A protein surface that mixes exposed hydrophobic side chains with acidic ones poses a double problem: a binder has to cover the greasy parts without stranding a charge away from water or a partner. The ribosomal silencing factor RsfS from Flavobacteriales presented such a surface, spread over several strands and their neighbouring loops, and the binder here was a nanobody.

Target sequence: MTLKDTIVEGYLEGKAKDVICLDLRNIDGAVSDFFIIAHGDSATHVEGINRSIYKKCVNALNEKPWHEEGKGNSEWILMDYVNVVAHIFYKEKRGFYNIEDLWGDAPREEFNITENA

Starting nanobody: EVQLVESGGGLVQPGGSLTLSCAASGFTSSDYINAWYRQAPGKKRELVAYIKDDGSTRNMDSVKGRFTISRDNAKNSVYLQMNSLRAEDTAVYYCAKRMAYLLLLGILVRLYWGQGTLVTVSS

Modelled complex:
């Protein structure tokens, strides 16, 4: 099971909303192979997703992120696993930063297209 | 000015071995990860292996068990020992340095790399 797939499972077990993966391998200058992006409905939910990803990667692969940023803010948490960067947004900040459109030419895969509930 | 110079590429037969070297100069921080990338003709650039600032290493699945990355900080050099080479390992290999991705600035840490060294695995 790849690191990318394991991180996606961490998002899903954390009940992250609208999980997508952008394949950056065709994008010159991209610092990572994949961005994975999703959101949570509250600060507590965003933090819960962060823990779910962390635990899944440690338990399944013995992998820790090289760097994490934004944990004190819970509006945008970043987990840098070098070849994969996981982004976790609070729902209202995901559209504001709109990093998905910056990489809109990258192939994308969607894992849980959920209705707002 | 930052420079990375790769060497050690060449023609080898399947099952053979080769050691790549990367000499670095001009870097002012120890927070970089050293990495090897490769790009086969007509394919995307692929991360192969990296070594973190604490010395821990990772090989990507395509080369796990066959390649070993190492570093000599006194010589500012990074090495890739390639064993059990296969035709699919044919590529231009690039040495690279990378910093962590910074969230709030939106500034991607530059991925520094050199001109590459060609490895051809063919009988």
């Amino acid at each position: 099971m790849t690191l990318k797939d394991t991180i996606v499972e961490g998002y899903l077990e954390g009940k992250a909303k609208d999980v997508i993966c952008l394949d950056l391998r065709n994008i010159d200058g991209a610092v990572s192979d994949f961005f994975i992006i999703a959101h949570g409905d509250s600060a507590t939910h965003v933090e819960g997703i962060n823990r779910s990803i962390y635990k899944k990667c440690v338990n399944a692969l013995n992998e820790k992120p090289w760097h994490e940023e934004g944990k004190g803010n819970s509006e945008w948490i970043l987990m840098d696993y070098v070849n994969v960067v996981a982004h976790i947004f609070y729902k209202e900040k995901r559209g504001f930063y709109n990093i998905e459109d910056l990489w809109g030419d990258a192939p994308r895969e969607e894992f849980n297209i959920t209705e707002n509930a | 000015e930052v420079q990375l110079v790769e060497s050690g590429g060449g023609l080898v037969q399947p099952g053979g071995s080769l050691t790549l070297s990367c000499a670095a100069s001009g870097f002012t921080s120890s927070d970089y990860i050293n990495a090897w990338y490769r790009q086969a003709p007509g394919k995307k650039r692929e991360l192969v292996a990296y070594i973190k600032d604490d010395g821990s290493t990772r090989n990507m699945d395509s080369v796990k068990g066959r390649f070993t990355i190492s570093r000599d900080n006194a010589k500012n050099s990074v090495y890739l020992q390639m064993n059990s080479l296969r035709a699919e390992d044919t590529a231009v290999y690039y040495c690279a340095k990378r910093m962590a991705y910074l969230l709030l600035l939106g500034i991607l840490v530059r991925l520094y790399w050199g001109q590459g060294t060609l490895v051809t695995v063919s009988s």

All structures and binding effects below were computed, and only experiments could confirm them. Each round altered the parent sequence, meaning the best design up to that point, and was judged against it.

Round 1 made I33Y+R98L. Ile33, in the binder's CDR1, had rested against target Trp66 and Val82, while Arg98, in CDR3, had formed a salt bridge with target Asp80 and a hydrogen bond to the backbone of target Val31. The predicted effect was strongly negative. The variant could not be placed reliably on the target, and this round alone could not divide the blame between added bulk and lost charge.

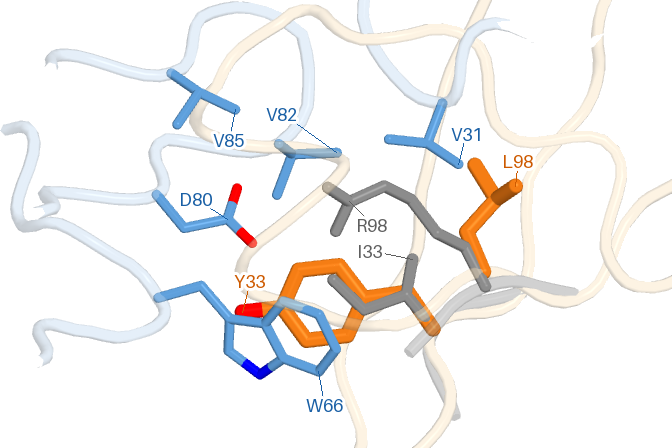
I33Y+R98L laid onto the parent's pose near target Val31, Trp66, Asp80 and Val82, with old side chains gray, new ones orange and target residues blue. In every panel, a dashed line is a polar contact in that particular model; the text counts only contacts that most of the models share.

Round 2 tried Y50K in CDR2, where the tyrosine had leaned on target Val82. This variant was predicted to bind worse. The lysine paired with target Glu63, touched target Trp66 and Val82, and hydrogen-bonded to the backbone of target Tyr81. However, the binder shifted: its Ala100 left target Trp66 and His67, and its Arg98 lost the bond to target Val31. Those losses may have outweighed the gains, which included new packing by binder Tyr101 and Leu102.

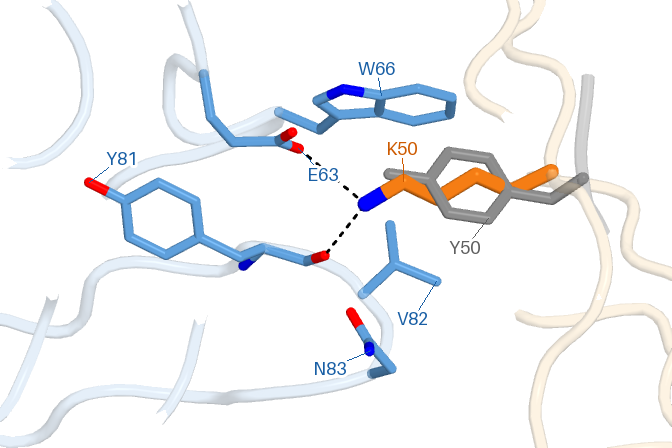
Y50K beside target Glu63, Trp66, Tyr81 and Val82.

In round 3, R98L alone replaced the arginine that had linked target Asp80 and the Val31 backbone. Predicted binding was far worse, with no dependable pose. Leucine offers neither a charge nor a side-chain hydrogen bond donor, a likely reason why this substitution was damaging even without I33Y.

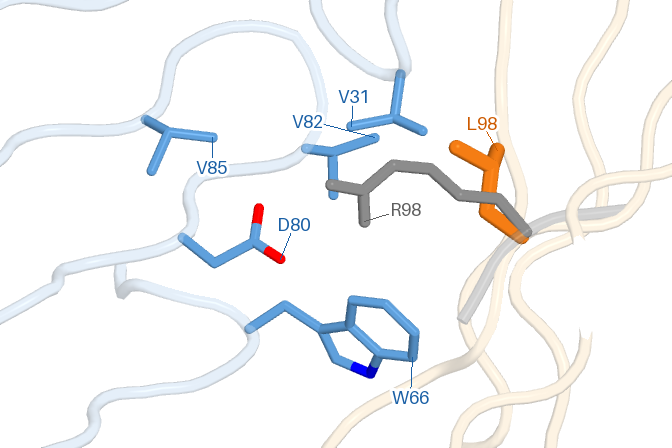
R98L superimposed on the parent's pose, with target Val31, Asp80 and Val82.

Round 4 introduced L102H in CDR3, whose leucine had lain against target Glu69. The predicted effect was neutral. Histidine hydrogen-bonded to that glutamate and met target His67, while binder Arg98 added contacts with target Val31 and the Val82 backbone. A new hydrogen bond replaces bonds to water, which may explain why little was gained. The parent sequence stayed unchanged.

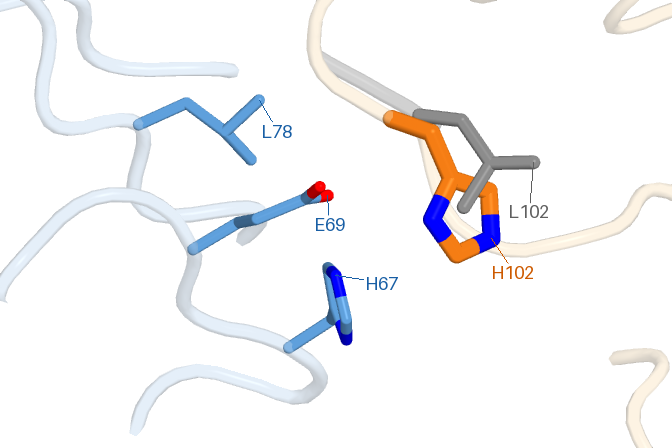
L102H with target His67, Glu69 and Leu78.

I33F, in round 5, put an aromatic ring where isoleucine had touched target Trp66 and Val82. The variant was predicted to bind much worse, and its placement was uncertain. Phenylalanine is also hydrophobic, so size or shape was the probable difficulty, an inference consistent with the tyrosine in round 1.

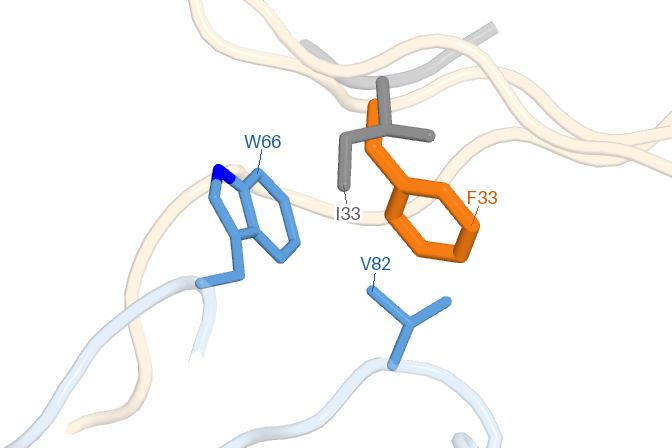
I33F next to target Trp66 and Val82.

Round 6 tested Y50Q, again at the tyrosine covering target Val82. Here the predicted effect was sharply negative, and no trustworthy complex emerged. Glutamine, like lysine, is flexible and polar at its tip, and probably made a poor replacement for a broad ring against a valine.

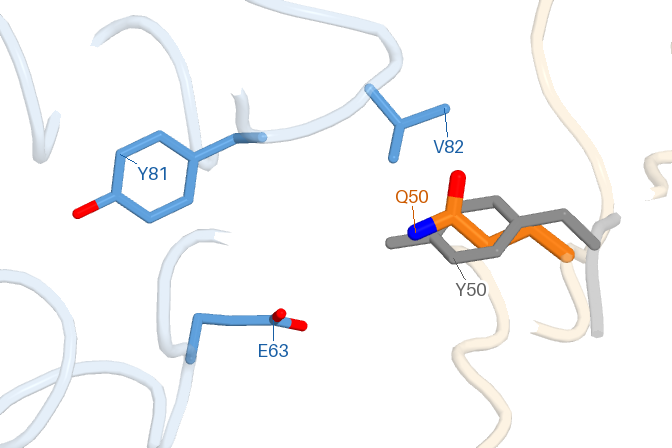
Y50Q near target Glu63, Tyr81 and Val82.

Round 7 combined D31N+K52P. Binder Asp31, in CDR1, had only grazed target Trp66, whereas Lys52, in CDR2, had packed against it. The pair was predicted to bind better and became the parent sequence. Pro52 kept the tryptophan contact, and Asn31 had no lasting partner. The pose moved, so that binder Arg45 bonded to the backbone of target Ser32, binder Tyr101 reached target Trp66, and binder Arg98 traded its hydrogen bond to target Val31 for packing. Binder Ile33 and Arg58 lost their packing against target Val82 and Glu63, respectively. A rigid, uncharged proline may have suited the tryptophan's flat face, but neither substitution was tested alone.

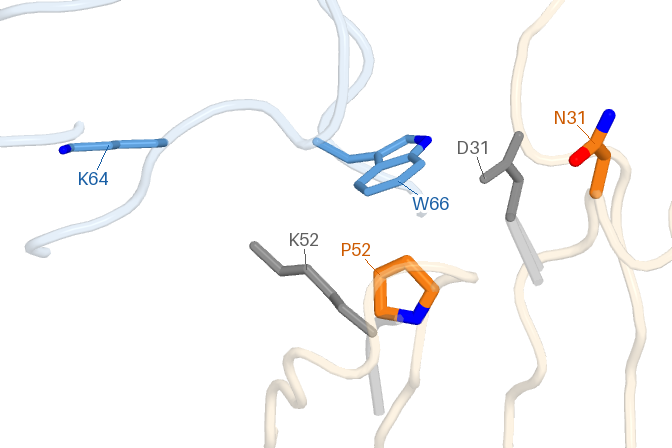
D31N+K52P with target Lys64 and Trp66.

On this new parent, round 8 made Y50L, at a tyrosine still in contact with target Val82. The predicted effect was negative. Leucine preserved the contact, binder Ile33 regained the same valine, and binder Arg58 hydrogen-bonded to target Asn83 and the Tyr81 backbone. These contacts did not explain the decline, although all three replacements pointed to a preference for tyrosine's ring.

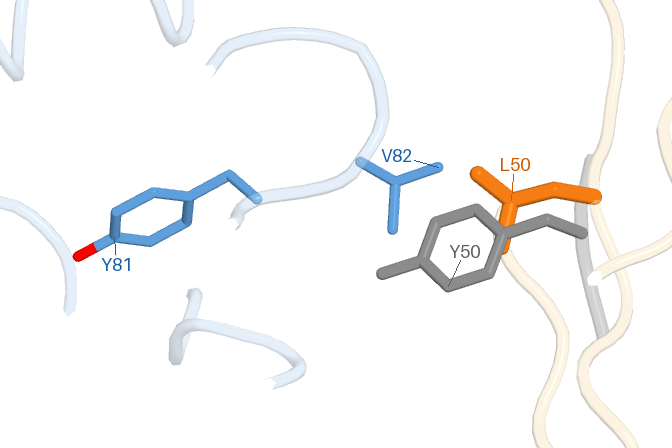
Y50L alongside target Tyr81 and Val82.

Round 9 brought L102S, at a leucine that by then lay against target Val31, Leu78 and Val85. Predicted binding hardly changed, and the substitution was not kept. Serine only brushed target Glu69 and Leu78, and binder Tyr101 lost target Trp66 and His67. In possible compensation, binder Arg98 bonded to the backbones of target Val31 and Val82, and binder Ile33 returned to the latter.

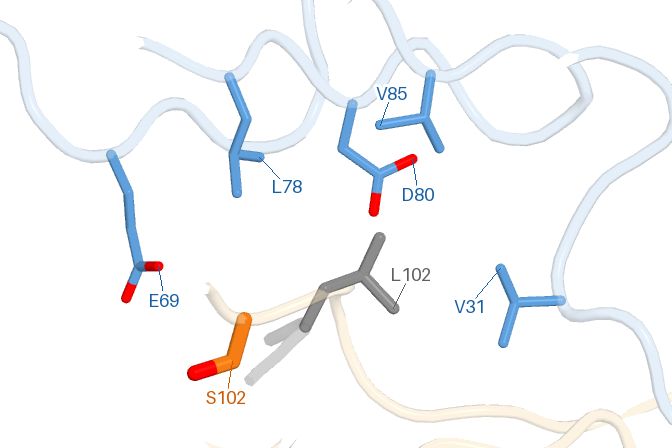
L102S among target Val31, Glu69, Leu78 and Val85.

In round 10, R98M exchanged the arginine that had touched target Val31 and paired with target Asp80. The variant was predicted to bind far worse and had no reliable pose. Methionine retains much of arginine's length but no charge, suggesting that filling the space was insufficient beside the aspartate.

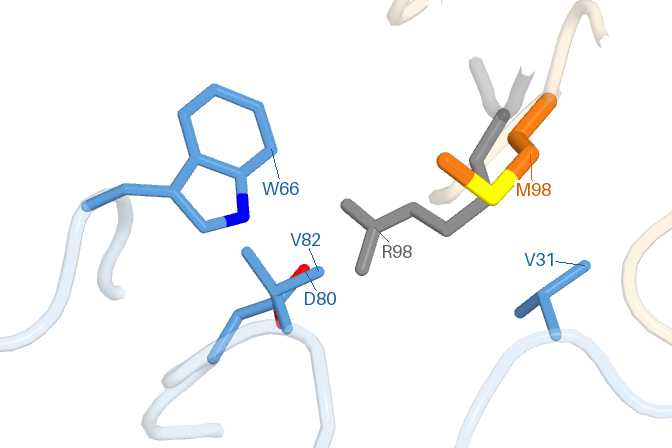
R98M with target Val31, Trp66, Asp80 and Val82.

Round 11 joined two CDR3 substitutions, A100E+R110Y. The alanine had sat against target Trp66, and the arginine had made glancing contact with target Gly29 and Val31. A large negative effect was predicted, with the binding geometry unresolved. Adding an acid while removing a base plausibly disfavored an acidic surface, though the individual contributions remained unknown.

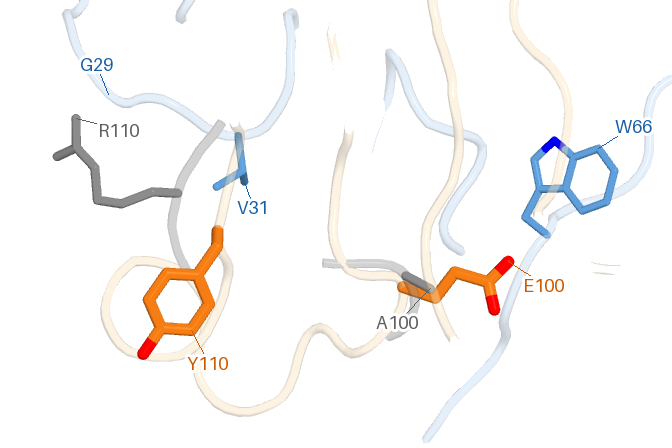
A100E+R110Y near target Gly29, Val31 and Trp66.

R98Y, in round 12, offered a ring and a hydroxyl in place of the arginine contacting target Val31 and Asp80. It was predicted to bind much worse, and no convincing arrangement was found. Tyrosine can donate a hydrogen bond, but that apparently could not stand in for arginine's charged guanidinium group.

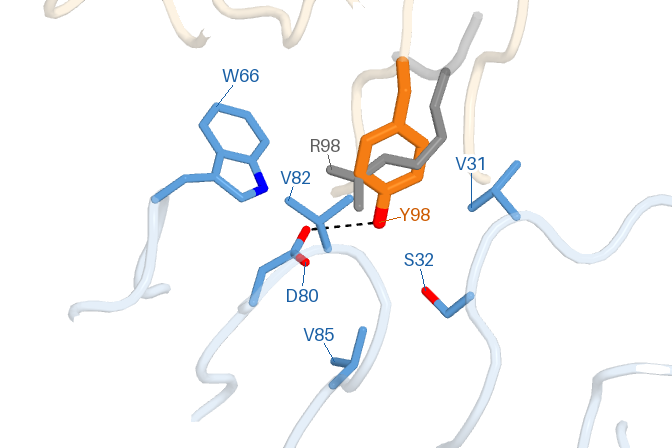
R98Y surrounded by target Val31, Ser32, Asp80 and Val82.

Round 13 enlarged two binder residues with P52F+L105W. The proline had rested on target Trp66, and the CDR3 leucine on target Tyr97. The predicted effect was heavily negative, leaving no credible pose to inspect. Either ring could have crowded the interface, or losing proline could have loosened CDR2.

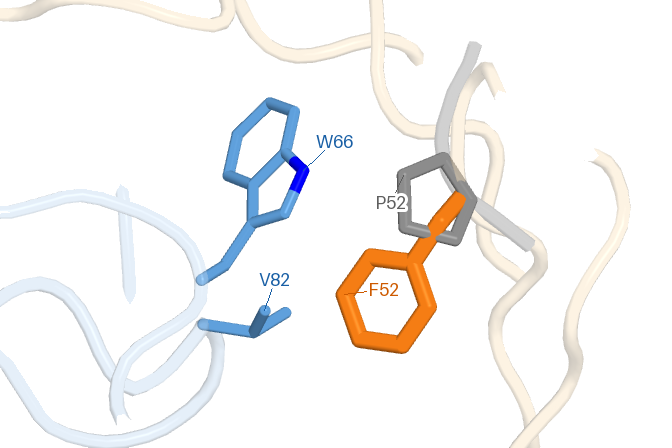
P52F beside target Trp66 and Val82.

Round 14 made L105I, changing only the branching of the side chain that had touched target Tyr97. The variant was predicted to bind about as well as the parent sequence, which was retained. Isoleucine held no consistent target contact, implying that the leucine's contact had been worth little.

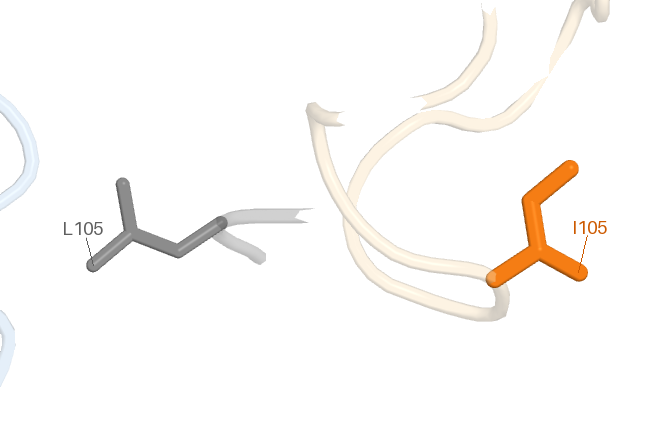
L105I, with the old binder laid onto the new pose and no target residue near enough to draw.

L105K, in round 15, placed a charge at the same position beside target Tyr97. The predicted effect was negligible, and leucine stayed. Lysine also found no stable partner. Tolerance of such different side chains suggested a peripheral position from which they could turn toward water.

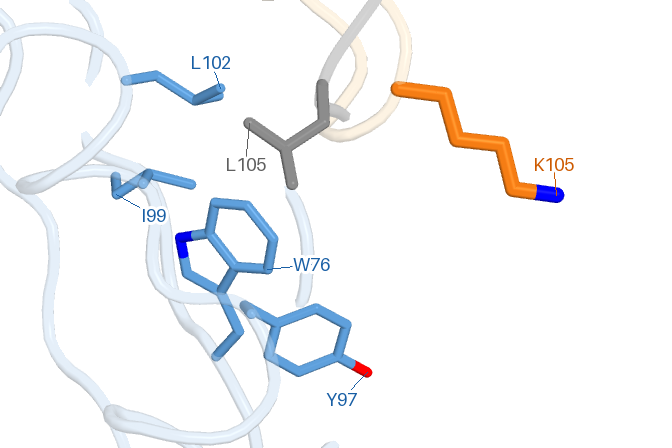
L105K with target Trp76, Tyr97, Ile99 and Leu102.

Round 16 removed a CDR3 side chain with L103G. This leucine had touched target Glu69, Trp76 and Leu78 in the starting design, but had no persistent contact in the current parent. The predicted effect was positive, and the substitution was carried forward. Glycine only skimmed target Glu69 and Leu78, while binder Ala100 lost packing against target Trp66 and binder Leu102 left target Leu78 and Val85. The contacts did not account for the improvement. Glycine may have eased the loop's conformation or simply removed an idle hydrophobic group.

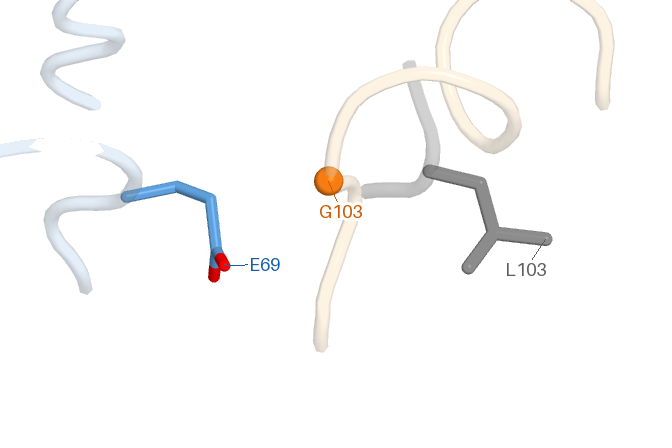
L103G near target Glu69.

Round 17 tried R98K, conserving the charge of the arginine that had lain against target Val31 and bridged to target Asp80. The variant was predicted to bind far worse. Lysine kept the salt bridge and hydrogen-bonded to target Ser32 and the backbones of target Val31 and Val82. Yet the pose shifted, and despite new packing elsewhere, binder Asp54 and Ala100 lost their contacts with target Trp66. Taken with leucine, methionine and tyrosine, this suggested that the position needed arginine's reach and flat geometry as well as its charge.

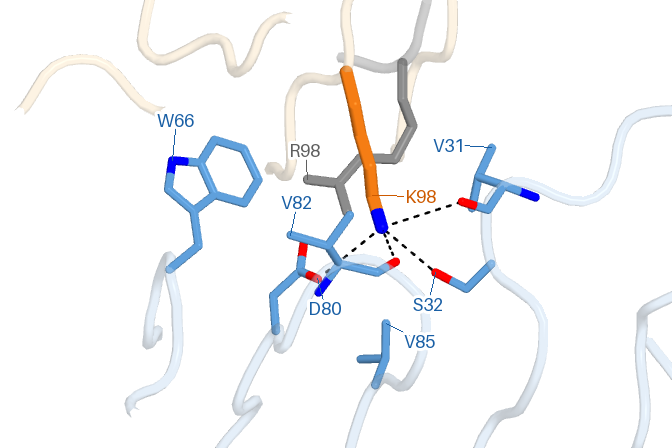
R98K among target Val31, Ser32, Trp66, Asp80 and Val82.

Round 18 applied A100E+R110Y to the updated parent. Binder Ala100 now had a backbone hydrogen bond to target Trp66, and binder Arg110 paired with target Asp28 while lying over target Gly29. The predicted effect was severely negative, with no assured pose. Tyrosine could not have kept that salt bridge, which fitted the electrostatic reading of round 11, although crowding by the glutamate remained possible.

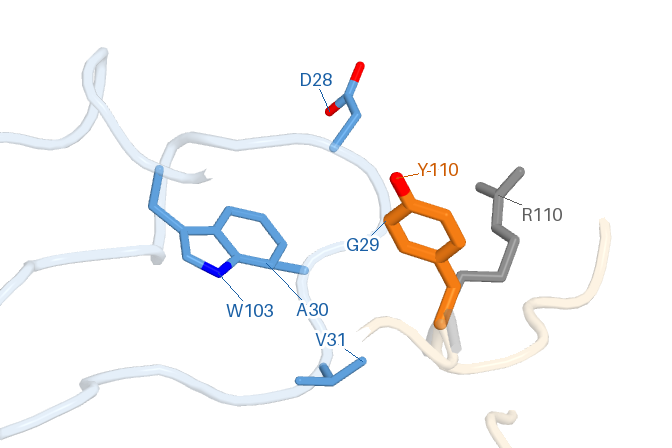
R110Y with target Asp28, Gly29, Ala30, Val31 and Trp103.

Round 19 made L111Q in CDR3, where leucine had engaged the target through a backbone-to-backbone hydrogen bond with target Gly29. This variant was predicted to bind better and became the parent sequence. Glutamine kept that bond, added one to the backbone of target Ala30 and settled against target Val31, while binder Ala100 regained its packing against target Trp66. An amide probably suited this target loop because it could satisfy exposed backbone groups that leucine's side chain could not.

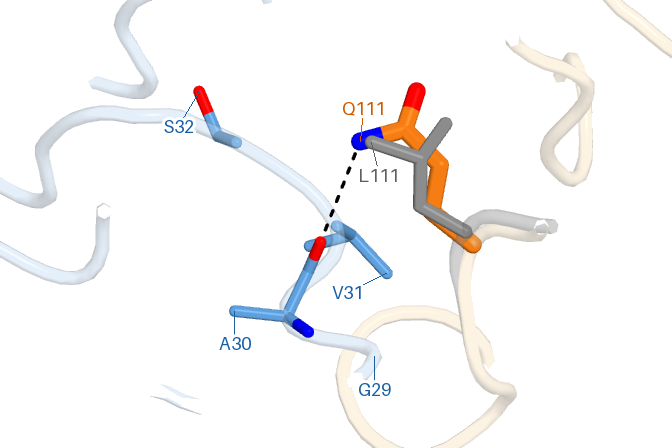
L111Q beside target Gly29, Ala30, Val31 and Ser32.

The best design overall carried D31N+K52P+L103G+L111Q. It was predicted to bind far better than the starting nanobody, with moderate confidence in its modelled interface.

Final nanobody: EVQLVESGGGLVQPGGSLTLSCAASGFTSSNYINAWYRQAPGKKRELVAYIPDDGSTRNMDSVKGRFTISRDNAKNSVYLQMNSLRAEDTAVYYCAKRMAYLGLLGILVRQYWGQGTLVTVSS

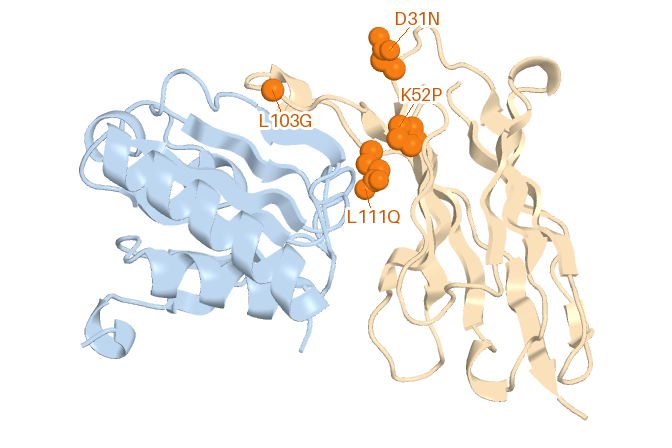
The whole final complex, with the target pale blue, the binder pale orange and side chains that differ from the start as orange spheres.

For this target, the predictions most clearly favored arginine at binder position 98, paired with target Asp80 and close to target Val31 and Val82. Even lysine was a poor substitute. Around target Trp66 they favored compact binder residues, namely Ile33, Pro52 and Ala100, with binder Tyr101 alongside, and over target Val82 they preferred tyrosine at position 50. Along the target loop from Asp28 to Val31, the preferred design supplied a positive charge at 110 and a hydrogen-bonding amide at 111. Glycine was favored over leucine at binder position 103, while 102 and 105 tolerated the single substitutions tried.

The predictions argued against an aromatic ring at 33 and against replacing binder Tyr50 or Arg98. They also disfavored two changes tested only as pairs: large rings at 52 and 105, and an acid at 100 together with loss of the arginine at 110. Throughout, extra contacts by themselves were no guarantee of better predicted binding.